Mutations in a minibinder against the CFA/I fimbrial minor adhesin

The target is the CFA/I fimbrial minor adhesin of Klebsiella pneumoniae, or possibly one domain of it. Its binding site is a long groove between β-strands, in which the first strand of a 63-residue minibinder lies. All structures and binding effects described here come from evaluating computer models, not from experiments.

Target sequence: MSFSTSNTLIIKPRDFSISIISDEYTSAPSREGYVGSGEPALDFGYIVTTSGKTAADEVLIKVTGPAQVIGGRSYCLFSSDDGTAKVPFPATLSFITRSGTTQTYDAGCDDSWRDMTDALWLTTPWTDISGEVGQMDKTTVKFSIPMDNAISLRTVDDNGWFGEVSASGEIHVQATWRNIN

Starting binder: PPPRIRFHLSAVALQTQEEYDANGNLIRRRRVLTRADGTEYVYEYDADDDDPRVYVKRKRARQ

Computed backbone of the complex, before any changes:
């Protein structure tokens, strides 16, 4: 399906953008840890930046990856190299809200958008070369995998396990700007 | 060996612009998806059409 103007280039300013980058400034940070009582969580910090003539009307965040629902809760699913052991881990997304409290969402790789519009954004104004003003907004978010939850001591098949399991996932942000003509 | 994990977590950004007429009807939507390597996917929608036109642009294709 096409429009009558589909081959006409209409130049709109690219004044609106969103980015997300690890606070280590790498494309795909990696964390390792031991599982057990007293072990620290694996924490992934990210900087979310929007830029535009106005603040974004909505900002959403999610984490995707292999997952399994157990007892109504989604867990990120980690596998041994040969795929025979699959181990569930809970995970959360969190950020500081505009009111100064911490908002925390269950985020066990369940591919579910969570609203972070009310995060505490640090606003930096800008002016472009034509004199138009806008703003850059930055905040941080944390994805955290606890290493001390008892559910992770056994595979999904209820077996003990040893050695290393691994997984990869994606953290997604979406910013929406809505204009009325 | 004691039980341990490794997790890699890459990032993806999606920018959405929506334009509405004075009556509140959606006229146009444009989305830009940016992957961790800087590749951009641009989706343009007419308000009455679920089939976007798709373009691929590489924003920073150094490495």
């Amino acid at each position: 399906m096409s429009f009558s103007t589909s081959n006409t280039l209409i130049i709109k300013p690219r004044d609106f953008s969103i980015s997300i980058i690890s606070d280590e400034y790498t494309s795909a940070p990696s964390r390792e840890g031991y599982v057990g009582s007293g072990e620290p969580a694996l924490d992934f910090g990210y900087i979310v930046t929007t830029s535009g003539k106005t603040a974004a009307d909505e900002v959403l965040i999610k984490v995707t990856g292999p997952a399994q629902v157990i007892g109504g809760r989604s867990y990120c699913l980690f596998s041994s190299d040969d795929g025979t052991a699959k181990v569930p881990f809970p995970a959360t997304l969190s950020f500081i809200t505009r009111s100064g409290t911490t908002q925390t969402y269950d985020a066990g790789c369940d591919d579910s958008w969570r609203d972070m519009t009310d995060a505490l954004w640090l606003t930096t104004p800008w002016t472009d070369i034509s004199g138009e003003v806008g703003q850059m907004d930055k905040t941080t978010v944390k994805f955290s995998i606890p290493m001390d939850n008892a559910i992770s001591l056994r595979t999904v098949d209820d077996n003990g396990w040893f050695g290393e399991v691994s997984a990869s996932g994606e953290i997604h942000v979406q910013a929406t700007w809505r204009n009325i003509n | 060996p004691p039980p341990r994990i490794r997790f890699h977590l890459s990032a993806v950004a999606l920018q959405t612009q929506e334009e509405y007429d004075a009556n509140g009807n959606l006229i146009r939507r444009r989305r830009v998806l940016t992957r961790a390597d800087g590749t951009e996917y641009v989706y343009e929608y007419d308000a009455d059409d679920d089939d976007p036109r798709v373009y691929v642009k590489r924003k920073r294709a150094r490495q």

The binder's first strand pairs with the target's backbone along G163 to N181 on one side and P29 to V35 on the other. Its side chains point alternately into and out of the groove. Each design is made from, and compared with, the best so far, called the incumbent. Mutations always refer to the binder.

Design 1 combines L9→Y and Q15→L, giving a large predicted loss. Binder L9 sits among target F44, Y46, F143 and I171. Tyrosine keeps F143 and reaches V63 but loses the other three and a backbone hydrogen bond to target P29, suggesting that it fits the pocket poorly. Leucine at 15 still touches target F16 and W177 but cannot hydrogen-bond to the F16 backbone as glutamine does. Either mutation could contribute.

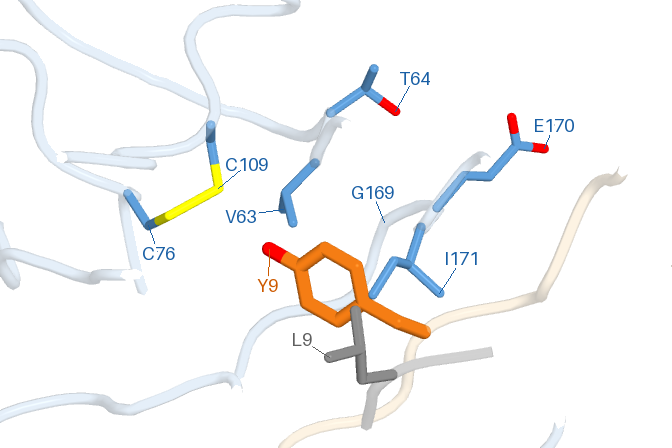
L9→Y near target V63, G169, E170 and I171, with the old side chain gray, the new one orange and target residues blue. Here and below, any dashes link polar atoms that lie close in one sampled model; some don't hold up in repeat predictions, and the text doesn't count them.

Design 2, with I5→P and D49→G, is predicted to destabilize the complex. Proline at 5 retains target F78, F89 and M147 and adds Y34 and V35, but leaves L42 and V165. It lacks an amide hydrogen and generally suits strands poorly, which may matter here. Loop position 49 has no lasting target contact, though glycine could loosen the binder's fold.

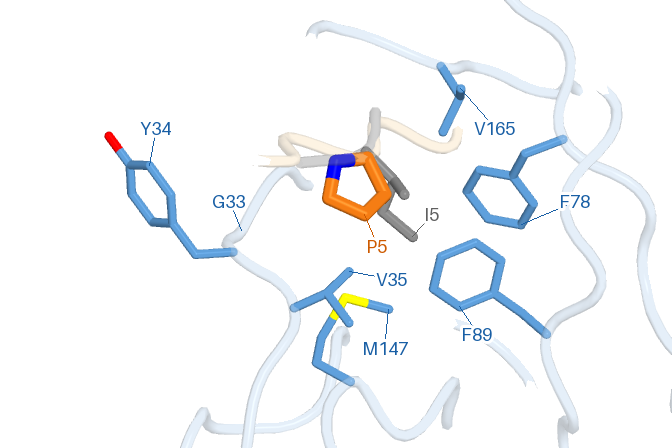
I5→P with target G33, Y34, V35, F78, F89 and M147.

In design 3, S10→Y is predicted to be neutral. Both residues rest against target A28 and form backbone hydrogen bonds with G169 and I171. The ring finds no new partner, as might be expected of a side chain facing out of the groove.

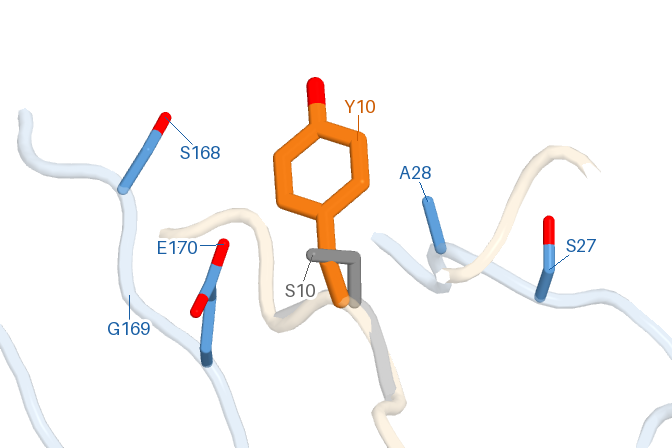
S10→Y beside target A28, G169 and E170.

Design 4 carries Q15→I alone, and predicted affinity is lower. Isoleucine keeps target W177 and meets S17 and I18, but gives up both the packing and the hydrogen bond with F16. Farther along, binder Y20 loses its backbone bond to target N181. Glutamine's length and polar tip may suit this spot better than a branched hydrocarbon.

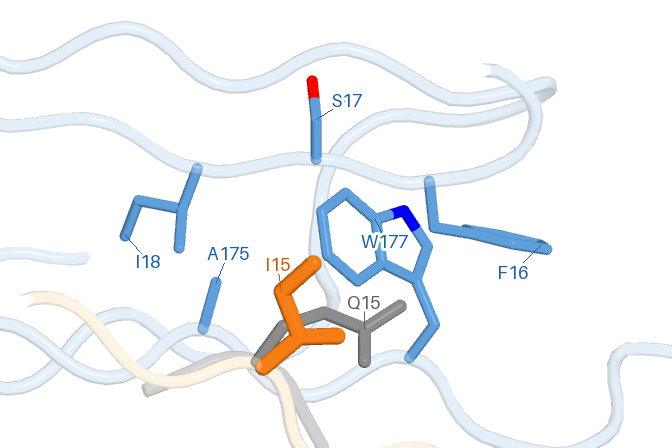
Q15→I among target F16, S17, I18 and W177.

For design 5, P3→S with L14→Q, the predicted effect is negative. Serine preserves proline's contacts with target V35 and W161, although binder P1 comes away from target G163. Glutamine at 14 keeps the strand pairing and even adds a hydrogen bond to target Q174. A more flexible N-terminus or the loss of leucine's nonpolar surface could outweigh that bond.

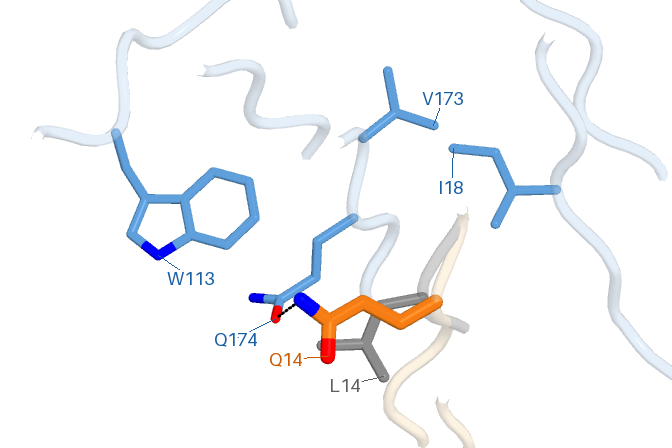
L14→Q near target V173 and Q174.

Design 6 introduces R35→Y, with no appreciable predicted change. Arginine, on the binder's second strand, forms a salt bridge with target E170, whereas tyrosine makes no persistent contact. This peripheral charge pair appears dispensable.

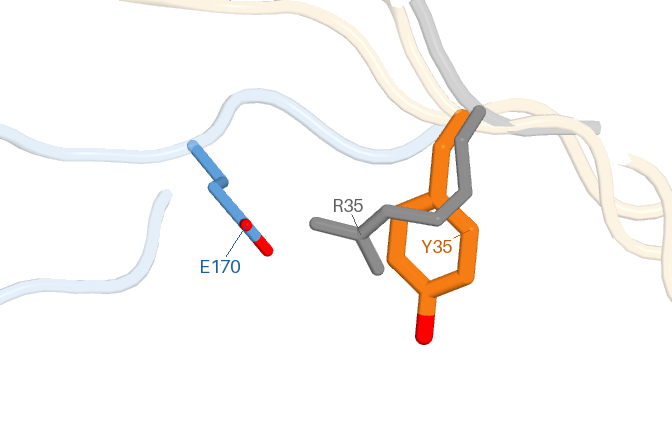
R35→Y and target E170.

In design 7, A11→I yields a predicted gain. Alanine points into the groove toward target I20 and Y46; isoleucine keeps both and also reaches I171. The larger nonpolar side chain probably fills space that a methyl group leaves empty, and β-branching suits a strand. Nearby, binder T16 gains a hydrogen bond to target Q174, while binder L9 loses one to target Y46. This design becomes the incumbent, so later designs inherit A11→I.

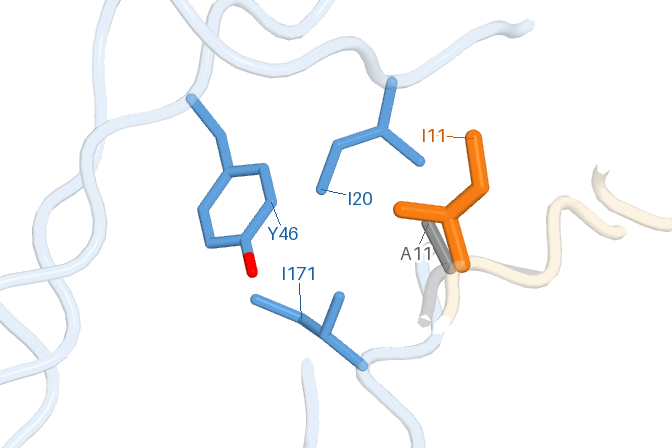
A11→I with target I20, Y46 and I171.

Design 8, K59→R, leaves predicted affinity about the same. The mutation conserves the positive charge in a loop where neither residue consistently touches the target.

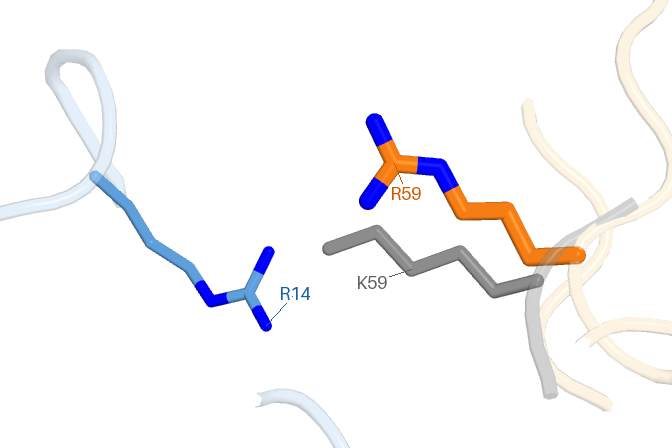
K59→R and target R14.

Design 9 pairs R29→Y with V32→F and is predicted to be strongly deleterious. Both lie on the binder's second strand, where R29 has no regular target contact and V32 only grazes target P13. The mutant cannot be reliably placed on the target, so its contacts are unknown. Two new aromatic rings might disturb the binder's fold or its approach, but this is conjecture.

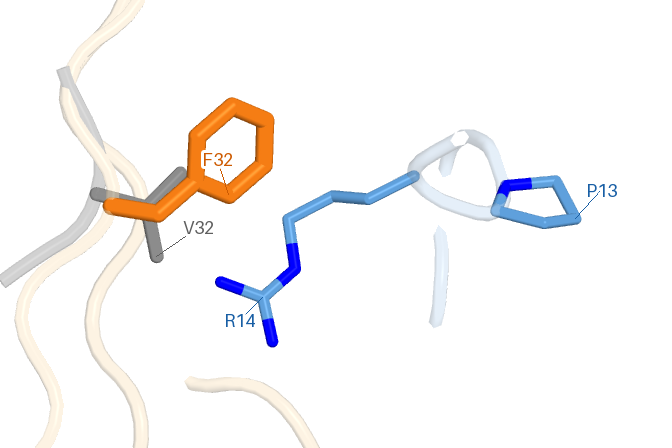
V32→F near target P13 and R14.

With R6→A, design 10 shows a predicted loss. Binder R6 lies between two acidic target residues, E32 and E164, and forms a salt bridge with the latter. Alanine still touches E32 and keeps the backbone bonds to target V165 and A167, so losing the interaction with E164 is the likely cost.

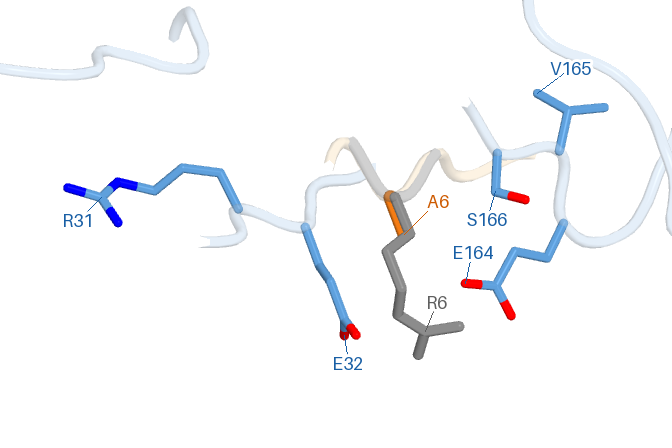
R6→A with target E32, E164, V165 and S166.

Design 11 makes Q17→E and R53→A, and the predicted effect is negative. Binder Q17 lies against target I11 and F16, while glutamate retains only F16. A charge may be unwelcome beside these nonpolar residues. Loop position 53 stays clear of the target in both forms, but an indirect effect cannot be excluded.

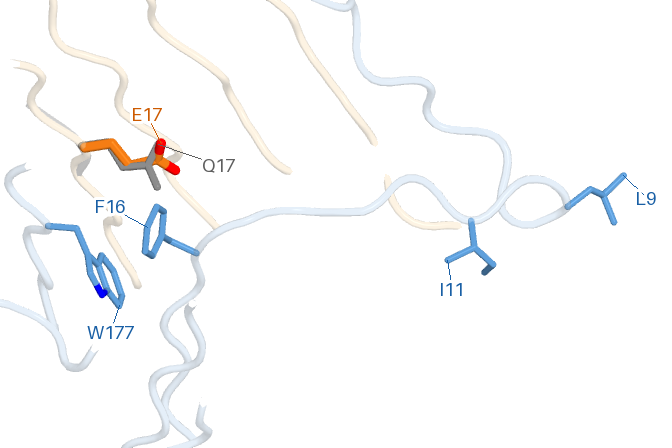
Q17→E near target I11, F16 and W177.

F7→Y, in design 12, is predicted to be neutral. Binder F7 occupies a hydrophobic pocket lined by target F44, F78, F143, I145 and A167. Tyrosine keeps all of these, dropping only G169. The pocket seems to tolerate the hydroxyl without offering it a hydrogen bond.

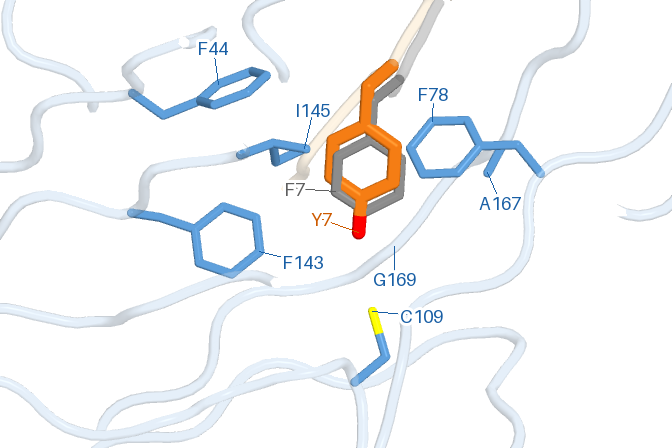
F7→Y among target F44, F78, F143, I145 and A167.

Design 13, R30→F, brings a large predicted loss. In the incumbent, this second-strand arginine rests on target P13. Phenylalanine holds no stable contact, and binder T16 loses its hydrogen bond to target Q174. A long, flexible, polar side chain may fit this edge better than a rigid ring, though these modest contact changes do not fully explain the size of the effect.

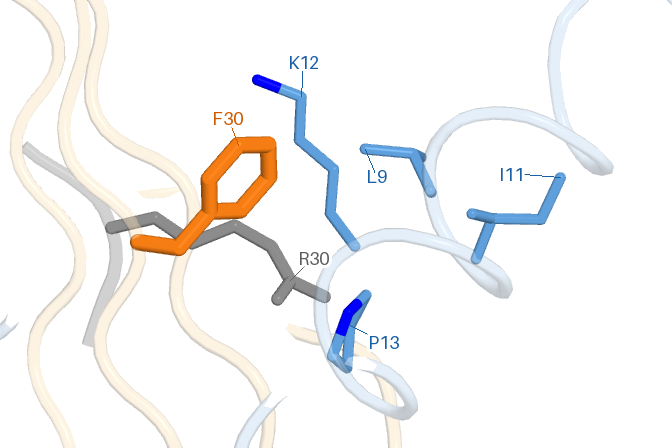
R30→F beside target I11, K12 and P13.

In design 14, R6→N is predicted to destabilize the complex. Like alanine, asparagine preserves the backbone pairing and the contact with target E32 but loses E164; binder P1 also leaves target F162 and G163. Polarity alone does not appear to replace arginine's charge and reach.

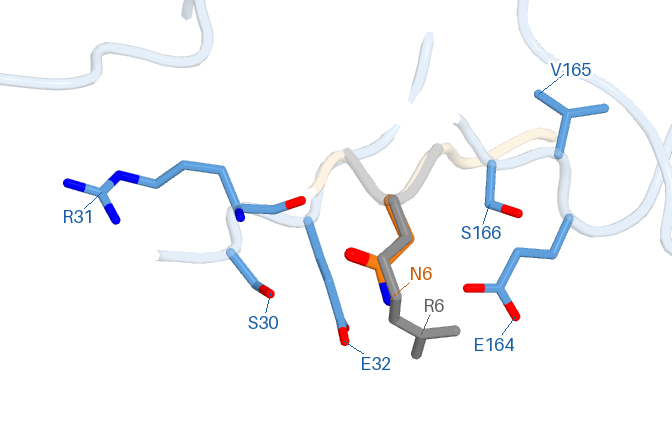
R6→N with target E32, E164 and S166.

Design 15 joins R6→Q to K57→M, and predicted affinity is lower. Glutamine is longer than asparagine but is still uncharged, and it too misses target E164. Loop position 57 has no sustained target contact before or after. Although this design does not separate the mutations, the missing salt bridge is common to all three replacements of binder R6.

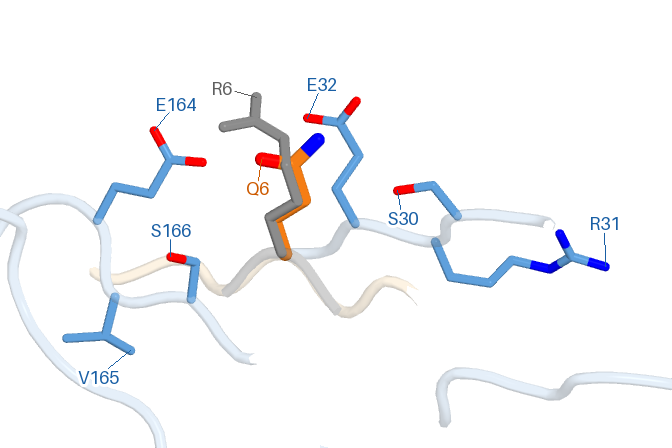
R6→Q with target E32, E164 and S166.

Design 16, with T16→Y and R28→S, is predicted to destabilize the complex severely. Binder T16 pairs with the backbone of target A175 and W177, touches T176 and hydrogen-bonds to Q174. Binder R28, on the second strand, merely brushes target S6 and L9. Modelling gives no trustworthy arrangement for the mutant. Replacing a small, strand-favoring threonine with a bulky ring is a plausible cause, but an unproven one.

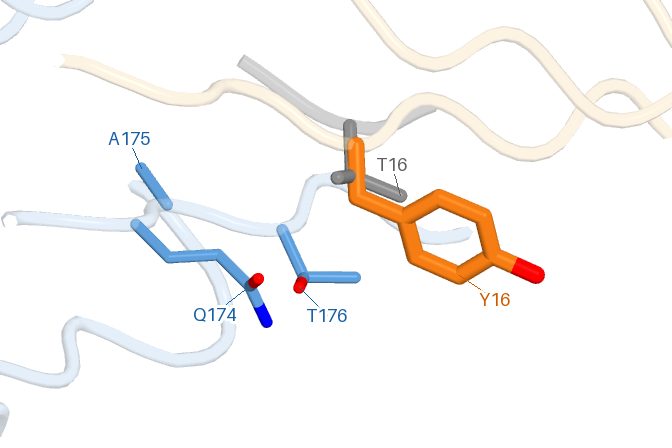
T16→Y beside target Q174, A175 and T176.

For design 17, P2→L with L14→N, the predicted effect is strongly negative. Leucine at 2 lies on target Y34 as proline does, and asparagine at 14 keeps the contact with target Q174 and the backbone bonds to V173 and A175. These unchanged contacts do not explain the result. Asparagine is a poor strand former, and, as in design 5, a polar residue at 14 accompanies the removal of an N-terminal proline, so either could be responsible.

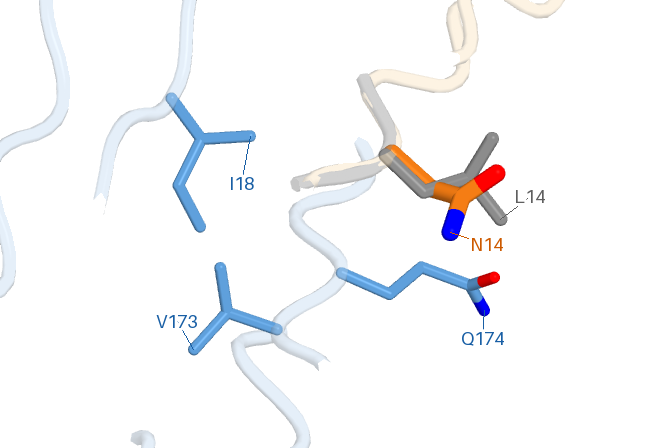
L14→N near target V173 and Q174.

Design 18 combines I5→L and H8→N and is predicted to be beneficial. Leucine at 5 remains against target F78, F89 and M147 but leaves L42 and V165. Proline loses the same two contacts, so they alone are unlikely to decide the outcome. At 8, histidine's hydrogen bond to target S30 gives way to asparagine's bonds to the backbone of A28 and P29, which may secure this edge of the groove. Binder I11 also gains target I21, and binder L9 regains its bond to target Y46. Neither mutation can be credited separately, and both are kept.

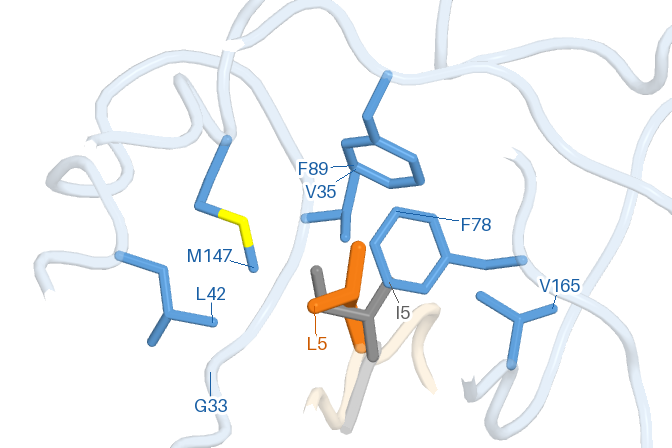
I5→L among target L42, F78, F89, M147 and V165.

Design 18 is the best overall, with a confidently modelled interface and higher predicted affinity than the starting binder. It carries I5→L, H8→N and A11→I.

Final binder: PPPRLRFNLSIVALQTQEEYDANGNLIRRRRVLTRADGTEYVYEYDADDDDPRVYVKRKRARQ

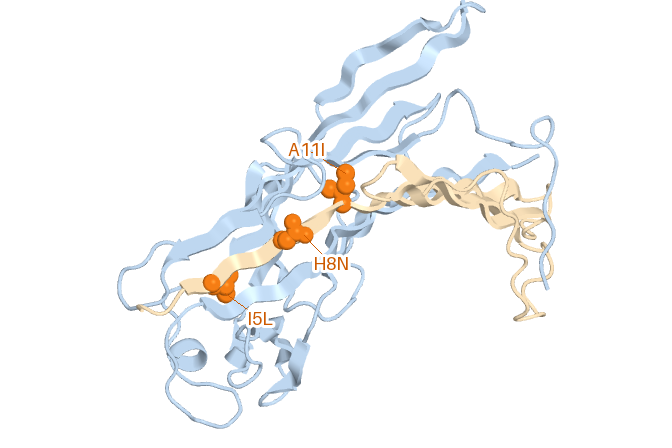
The whole final complex, with the target pale blue, the binder pale orange and side chains that differ from the start as orange spheres.

The predictions favor a binder that pairs its first strand along the whole groove and fills the floor with nonpolar side chains at positions 5, 7, 9 and 11. These are leucine or isoleucine at 5, against target F78, F89 and M147; phenylalanine or tyrosine at 7, among target F44, F78 and F143; leucine at 9, by target Y46 and F143; and isoleucine rather than alanine at 11, by target I20 and Y46. Along the rims, they favor arginine at binder position 6 to pair with target E164, glutamine at 15 beside target F16, and arginine at 30 beside target P13. Asparagine at 8 is supported only together with leucine at 5. Binder positions 10, 35 and 59 tolerate the substitutions tried.

The predictions argue most directly against an uncharged residue at binder position 6, isoleucine at 15 and phenylalanine at 30. More tentatively, because the mutations come in pairs, they disfavor proline at 5, tyrosine at 9 or 16, polar amides at 14, glutamate at 17, aromatic rings at 29 and 32, and replacing the prolines at 2 and 3.